# A helical minibinder against a cupin domain

An arginine on a short helix marked one side of the binding site on the target, a cupin domain-containing protein. Basic residues lay on nearby strands, and the site continued across loops bearing proline, cysteine and alanine. All structures here were predicted, and each change in binding was a computational model's assessment of an interface, not a measurement.

Target sequence: MQVFDLKAMKAYSYEERDKNVFYKAKEFKARIIELQAGGEMPTCEMASYVIFYVIEGAAEVRVNQEIINIKEGQCLITEPATLSMRTNDGVKIMGIQVVKS

Starting binder, 77 residues: GEINLGPDMTLDDLRRAFREAQRNMRVIRSPASSPREYRRAYERNEEIYDAFFRNMGKNPEFARAFRALVAEAERRR

Folding the sequences together gives this model.
């Protein structure tokens, strides 16, 4: 059992997203995603269910052909899909990838 | 030969890895795949996409080529 202080955690730039994984199990992987104002998460075809919890800020998330806005305190859960994200003012997100069994 | 997923991926490595990632997605989506086959394909695609993003941050030509492949793939969906 571990407790993580998400607001205090620092994130590397998204190009180094593999360094932002703070918990990895067989069943899921958790990472911090932090994008500066005007920043983006490039398109990725996700092989797993994805959970995005917004710690701070707001983002526009593209899920396949749909555009969804999420903000602080909101949680987006999606089945495997093509995802991308952008932010006008910056965003900090906990991303969880849940492996199907 | 093997696809170079290092920090100096060529555009050929990009195209080959993108095709491999698409093949892996077919395994992932198939109800016939075993749990082991699913996990292997999933883990490989995580590795491929980590490499894509690392190379995109260093190489504008790579980033443009990646975005073009994504756009093409989205048109075919």
């Amino acid at each position: 059992m571990q407790v993580f202080d998400l607001k205090a955690m620092k994130a590397y730039s998204y190009e180094e997203r593999d360094k932002n994984v703070f918990y990895k199990a067989k069943e899921f992987k958790a990472r911090i995603i932090e994008l500066q104002a005007g920043g983006e998460m490039p398109t990725c075809e996700m092989a797993s269910y994805v959970i995005f919890y917004v710690i701070e800020g707001a983002a526009e998330v593209r899920v396949n052909q749909e555009i969804i806005n999420i903000k602080e305190g909101q949680c987006l859960i999606t089945e495997p899909a093509t995802l991308s994200m952008r932010t006008n003012d910056g965003v900090k997100i906990m991303g969880i990838q849940v492996v199907k069994s | 030969g093997e696809i170079n997923l290092g920090p100096d991926m060529t555009l050929d490595d990009l195209r080959r890895a993108f095709r491999e990632a698409q093949r892996n997605m077919r395994v992932i989506r198939s109800p016939a795949s075993s749990p082991r086959e699913y996990r292997r394909a999933y883990e490989r695609n995580e590795e491929i996409y980590d490499a894509f993003f690392r190379n995109m941050g260093k190489n504008p030509e790579f980033a443009r080529a990646f975005r073009a492949l994504v756009a093409e793939a989205e048109r075919r969906r």

Each design was made from the baseline, the best binder up to that point, and compared with it.

## Design 1: Arg29→Tyr

Arg29→Tyr, in the binder's first helix, was predicted to be strongly deleterious. The arginine had formed a salt bridge with target Glu45, which neutral tyrosine could not reproduce. No reliable complex emerged, so lost charge could not be distinguished from a poorly fitting ring.

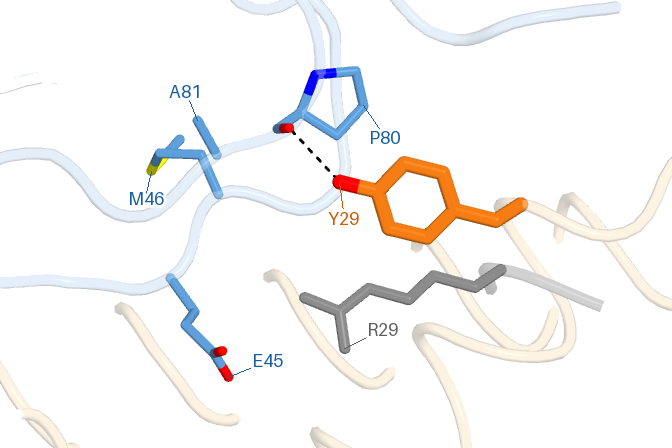
Arg29→Tyr near target Glu45, Met46, Pro80 and Ala81, with the old side chain gray, the new one orange and target residues blue. Dashes in these pictures mark polar contacts in a single prediction; the text counts only contacts that most of the models share.

## Design 2: Gly57→Glu

Gly57→Glu, in the second helix, brought a large predicted loss. Glycine had only grazed target Glu15, and the variant could not be placed with confidence. An added carboxylate may have crowded or repelled that acidic neighbour.

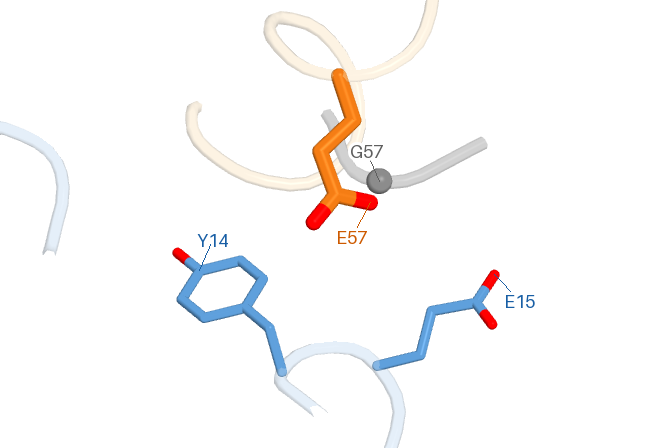
Gly57→Glu beside target Tyr14 and Glu15.

## Design 3: Tyr38→Asp and Arg54→Lys

With Tyr38→Asp and Arg54→Lys, both in the second helix, the modelled interface deteriorated severely. Tyr38 had rested against target Val99 and Lys100 and hydrogen-bonded to the backbone of Ala47 and Lys100. Arg54 had paired with target Asp18 and made a backbone hydrogen bond with Glu15. Lysine kept the charge while aspartate gave up the ring, but no dependable pose resulted, and neither replacement could be singled out.

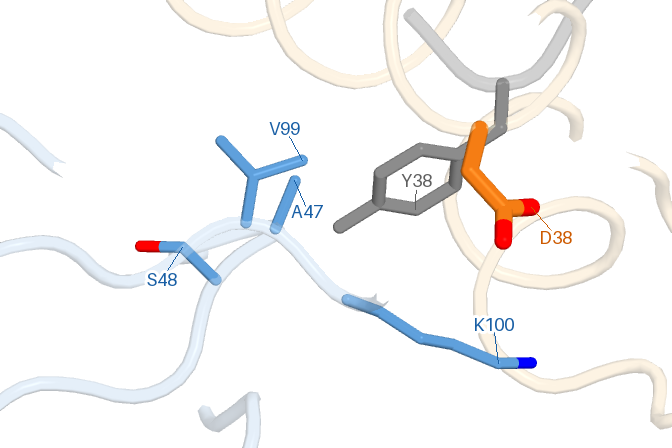
Tyr38→Asp near target Ala47, Ser48, Val99 and Lys100.

## Design 4: Ile28→Val

Ile28→Val, in the first helix, brought a large predicted gain. Isoleucine had touched target Ala47, while valine reached Pro80 as well, suggesting that the smaller side chain seated better against these nonpolar residues. Binder Tyr49 also came against target Glu45. The Arg29 salt bridge disappeared, as did a hydrogen bond from binder Tyr42 to target Gln97, so neither seemed essential. This design became the baseline.

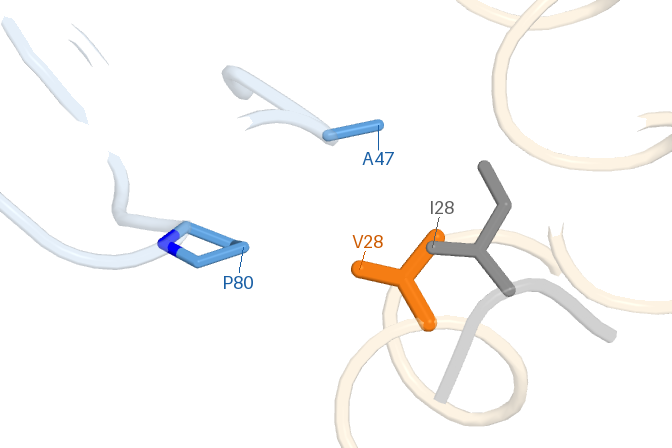
Ile28→Val beside target Ala47 and Pro80.

## Design 5: Arg67→Ile

Arg67→Ile, in the third helix, made a far poorer predicted binder. Arginine had formed a salt bridge with target Glu40, to which a short hydrocarbon could offer no charge. That probably mattered, although the variant's position on the target was uncertain.

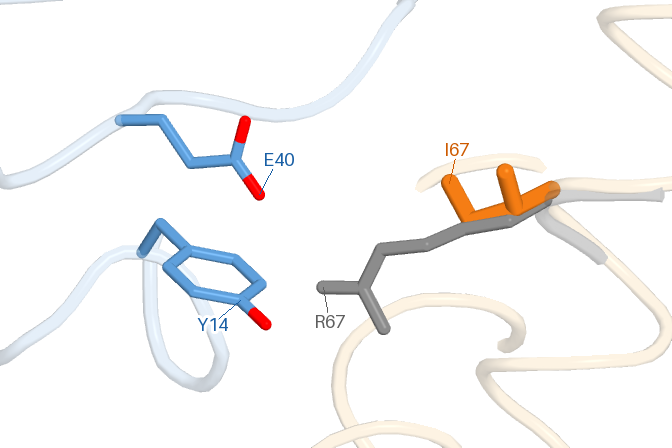
Arg67→Ile, laid onto the earlier design's pose, near target Tyr14 and Glu40.

## Design 6: Arg39→Gln and Gly57→Ser

Together, Arg39→Gln and Gly57→Ser were predicted to be highly deleterious. Arg39, in the second helix, had lain against target Lys26 and Val99 and hydrogen-bonded to the Lys26 backbone; the shorter glutamine merely brushed Val99. Ser57 pressed against target Glu15, and binder Arg77 gained a hydrogen bond to target Thr82. Lost reach at 39 or crowding at 57 could each have been responsible.

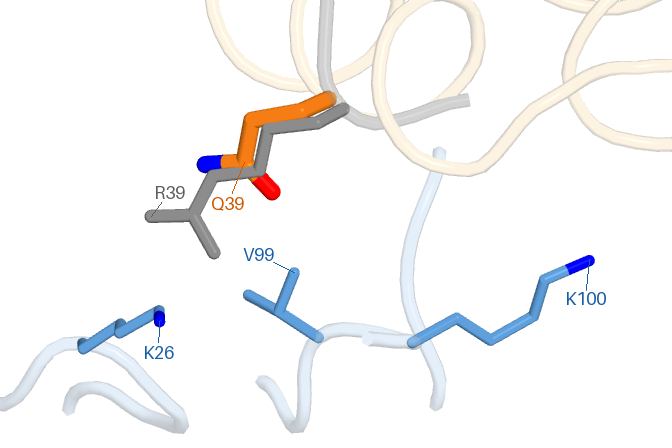
Arg39→Gln near target Lys26, Val99 and Lys100.

## Design 7: Lys58→Arg

Lys58→Arg was predicted to be neutral. Neither side chain at this second-helix position held a lasting contact with the target, and the charge was conserved. The baseline kept lysine.

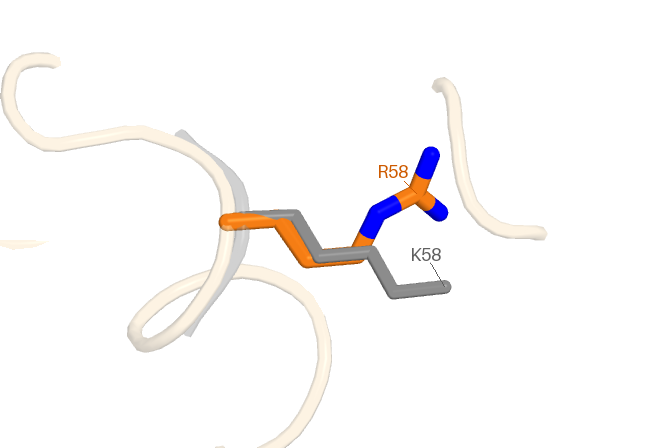
Lys58→Arg, with no target residue close enough to draw.

## Design 8: Phe52→Ile and Phe66→Tyr

The modelled interface improved with Phe52→Ile and Phe66→Tyr. Position 52, in the second helix, had no persistent target contact before or after. In the third helix, Phe66 had skimmed target Pro42 and Thr43, whereas tyrosine settled against Thr43 and hydrogen-bonded to its backbone. Elsewhere, binder Met25 reached target Ala81, Phe53 reached Thr43, and Glu74 paired with Arg62. The new hydroxyl offered a plausible explanation, though its effect was not isolated. Both replacements entered the baseline.

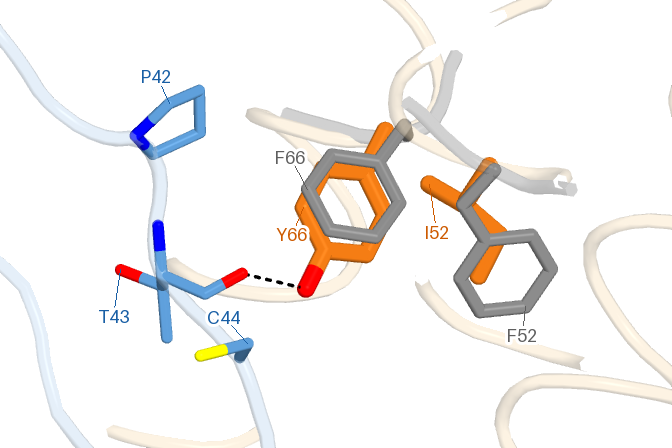
Phe66→Tyr and Phe52→Ile, with target Pro42, Thr43 and Cys44.

## Design 9: Arg29→Gln and Tyr42→Arg

A large predicted loss followed Arg29→Gln and Tyr42→Arg. Arg29 now had only glancing contacts around target Pro80, and glutamine kept even less. Arg42, in the second helix, retained tyrosine's contacts with target Ala47, Ser48 and Val99, but put positive charge near target Lys29. Binder Tyr38 lost Val99, Arg39 lost its bond to the Lys26 backbone, and Glu46 lost a salt bridge with target Arg17. Repulsion may have unsettled the helix, though either replacement could have contributed.

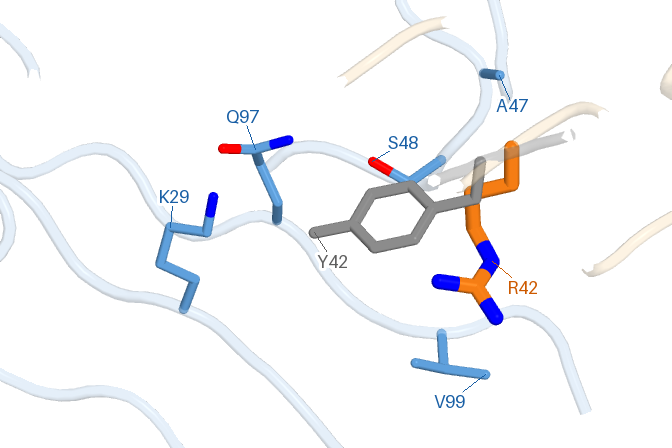
Tyr42→Arg among target Lys29, Ala47, Ser48, Gln97 and Val99.

## Design 10: Lys58→Arg

Lys58→Arg, made on the newer baseline, left predicted binding essentially unchanged. Again neither residue engaged the target steadily, and lysine stayed.

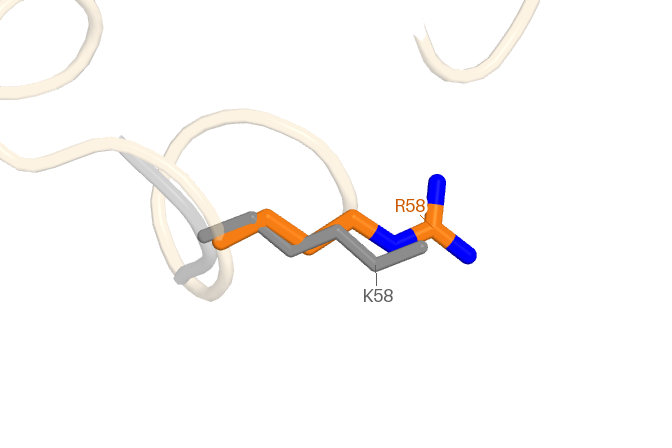
Lys58→Arg, with no target residue near enough to be shown.

## Design 11: Glu46→Asp

Glu46→Asp, in the second helix, made neither a better nor a poorer predicted binder. The shorter acid preserved salt bridges with target Arg17, Lys29 and Arg31 and hydrogen bonds with Arg17 and Gln97, suggesting that charge mattered more than length. Nearby, binder Tyr42 traded target Ala47 for Gln97, Asn45 met Ala47, and Tyr38 let go of Ala47 and Val99. The baseline was unchanged.

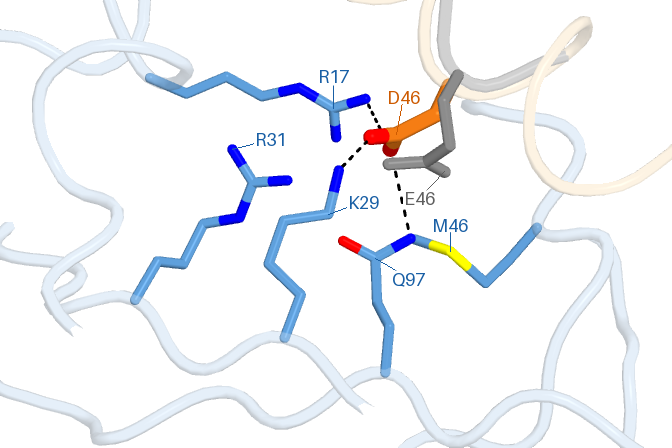
Glu46→Asp facing target Arg17, Lys29, Arg31 and Gln97.

## Design 12: Arg36→Glu, Glu46→Asp and Tyr49→Phe

The combination of Arg36→Glu, Glu46→Asp and Tyr49→Phe, all in the second helix, was predicted to be beneficial. Position 36 made no sustained target contact in either form. Asp46 kept the salt bridges but lost its backbone hydrogen bond to target Arg17, and Phe49 covered target Cys44 and Glu45 as tyrosine had. Neighbouring contacts shifted as in design 11, with binder Tyr38 also reaching target Ser101.

Since Glu46→Asp alone had been neutral, the gain presumably involved the other replacements, but the contacts did not explain it. All three were carried forward.

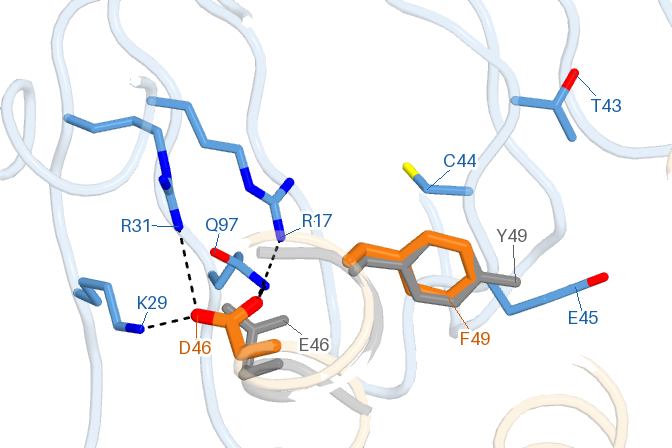
Glu46→Asp and Tyr49→Phe, with target Arg17, Lys29, Arg31, Cys44 and Glu45.

## Design 13: Val28→Ser, Asp46→Gln and Arg67→Phe

Under Val28→Ser, Asp46→Gln and Arg67→Phe, the modelled interface deteriorated sharply, leaving no trustworthy pose. Serine replaced the nonpolar group against target Ala47 and Pro80, glutamine removed the charge facing Arg17, Lys29 and Arg31, and phenylalanine removed the partner of Glu40. Each was a credible cause, and their effects could not be separated.

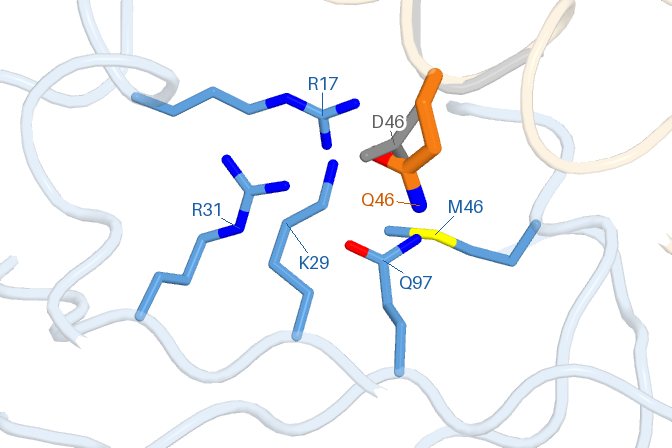
Asp46→Gln, laid onto the earlier design's pose, near target Arg17, Lys29, Arg31 and Gln97.

## Design 14: Tyr38→His and Glu74→Asp

Tyr38→His with Glu74→Asp was neutral in the prediction. Tyrosine had leaned on target Lys100 and Ser101; histidine stayed against Lys100 and hydrogen-bonded to the backbone of both. In the third helix, the shorter Asp74 lost glutamate's salt bridge with target Arg62. The effects may have cancelled or both been small, and neither replacement was kept.

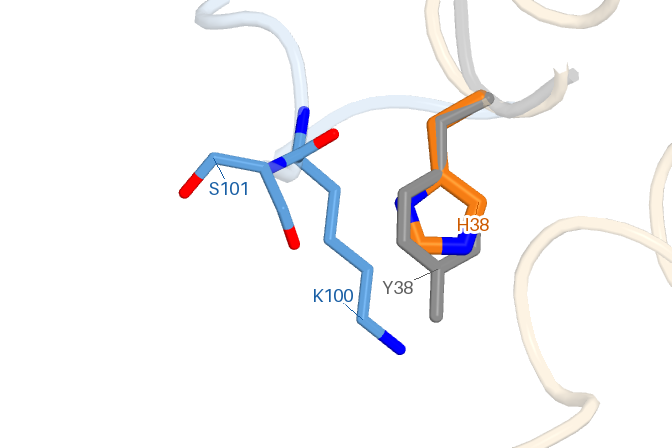
Tyr38→His beside target Lys100 and Ser101.

## Design 15: Arg39→Glu and Phe49→Tyr

Arg39→Glu and Phe49→Tyr yielded a poorer predicted binder. Arginine had spanned target Lys26 and Val99, but glutamate scarcely reached Lys26, despite its complementary charge. Tyr49 kept the ring contacts and added a hydrogen bond to the target Glu45 backbone, while binder Tyr38 lost target Ser101. Shortening residue 39 may have been costly, as in design 6, though restoring the hydroxyl at 49 could also have counted.

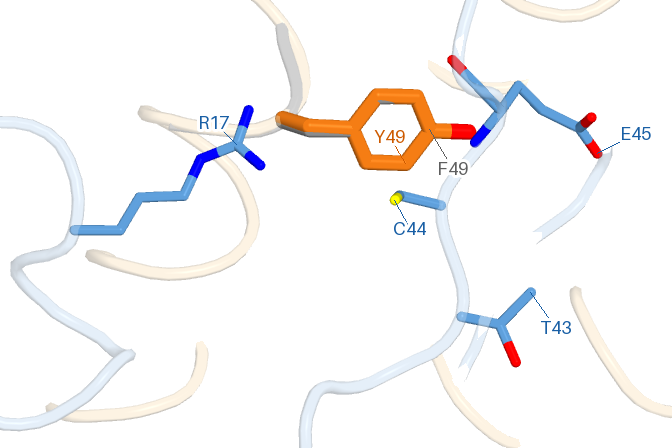
Phe49→Tyr near target Arg17, Thr43, Cys44 and Glu45.

## Design 16: Met25→Leu

Met25→Leu, in the first helix, produced no clear predicted gain or loss. Leucine kept methionine's contacts with target Glu45, Pro80 and Ala81 but lost Met46 and Ala47, while binder Gln22 came against Glu45. Either hydrophobic side chain apparently sufficed, and methionine was retained.

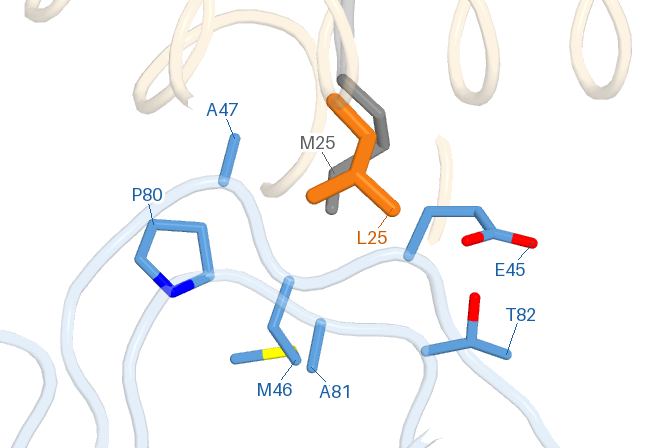
Met25→Leu near target Glu45, Met46, Ala47, Pro80 and Ala81.

## The final binder

Design 12 was the best overall, a far better predicted binder than the start, with a confidently modelled interface. It carried Ile28→Val, Arg36→Glu, Glu46→Asp, Tyr49→Phe, Phe52→Ile and Phe66→Tyr.

Final sequence: GEINLGPDMTLDDLRRAFREAQRNMRVVRSPASSPEEYRRAYERNDEIFDAIFRNMGKNPEFARAYRALVAEAERRR

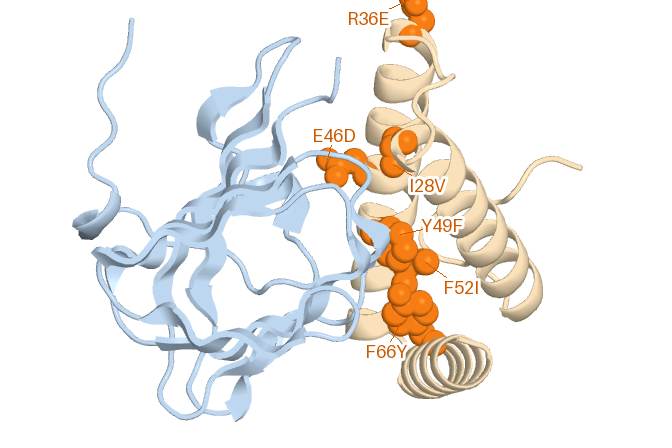
The final complex, with the target pale blue, the binder pale orange and side chains differing from the start as orange spheres.

## What the target asked of a binder

The predictions favored nonpolar side chains in the first helix: valine at 28 against target Ala47 and Pro80, the clearest single gain, and methionine or leucine at 25. In the second helix they favored either acid at 46, facing target Arg17, Lys29 and Arg31, with tyrosine or histidine at 38, arginine at 39, tyrosine at 42 and phenylalanine at 49, though most of these were tested only in combination. Binder Asp50 against target Arg17, Phe53 around Pro42 and Cys44, and Arg54 opposite Asp18 also carried the interface, but none was replaced alone. In the third helix, the favored residues were Tyr66, bonded to the target Thr43 backbone, and Arg67, paired with Glu40.

The predictions disfavored tyrosine at 29, glutamate at 57 and loss of the charge at 67. More tentatively, they argued against shortening 39, enlarging 57 even to serine, neutralizing 46, or placing aspartate at 38 or arginine at 42.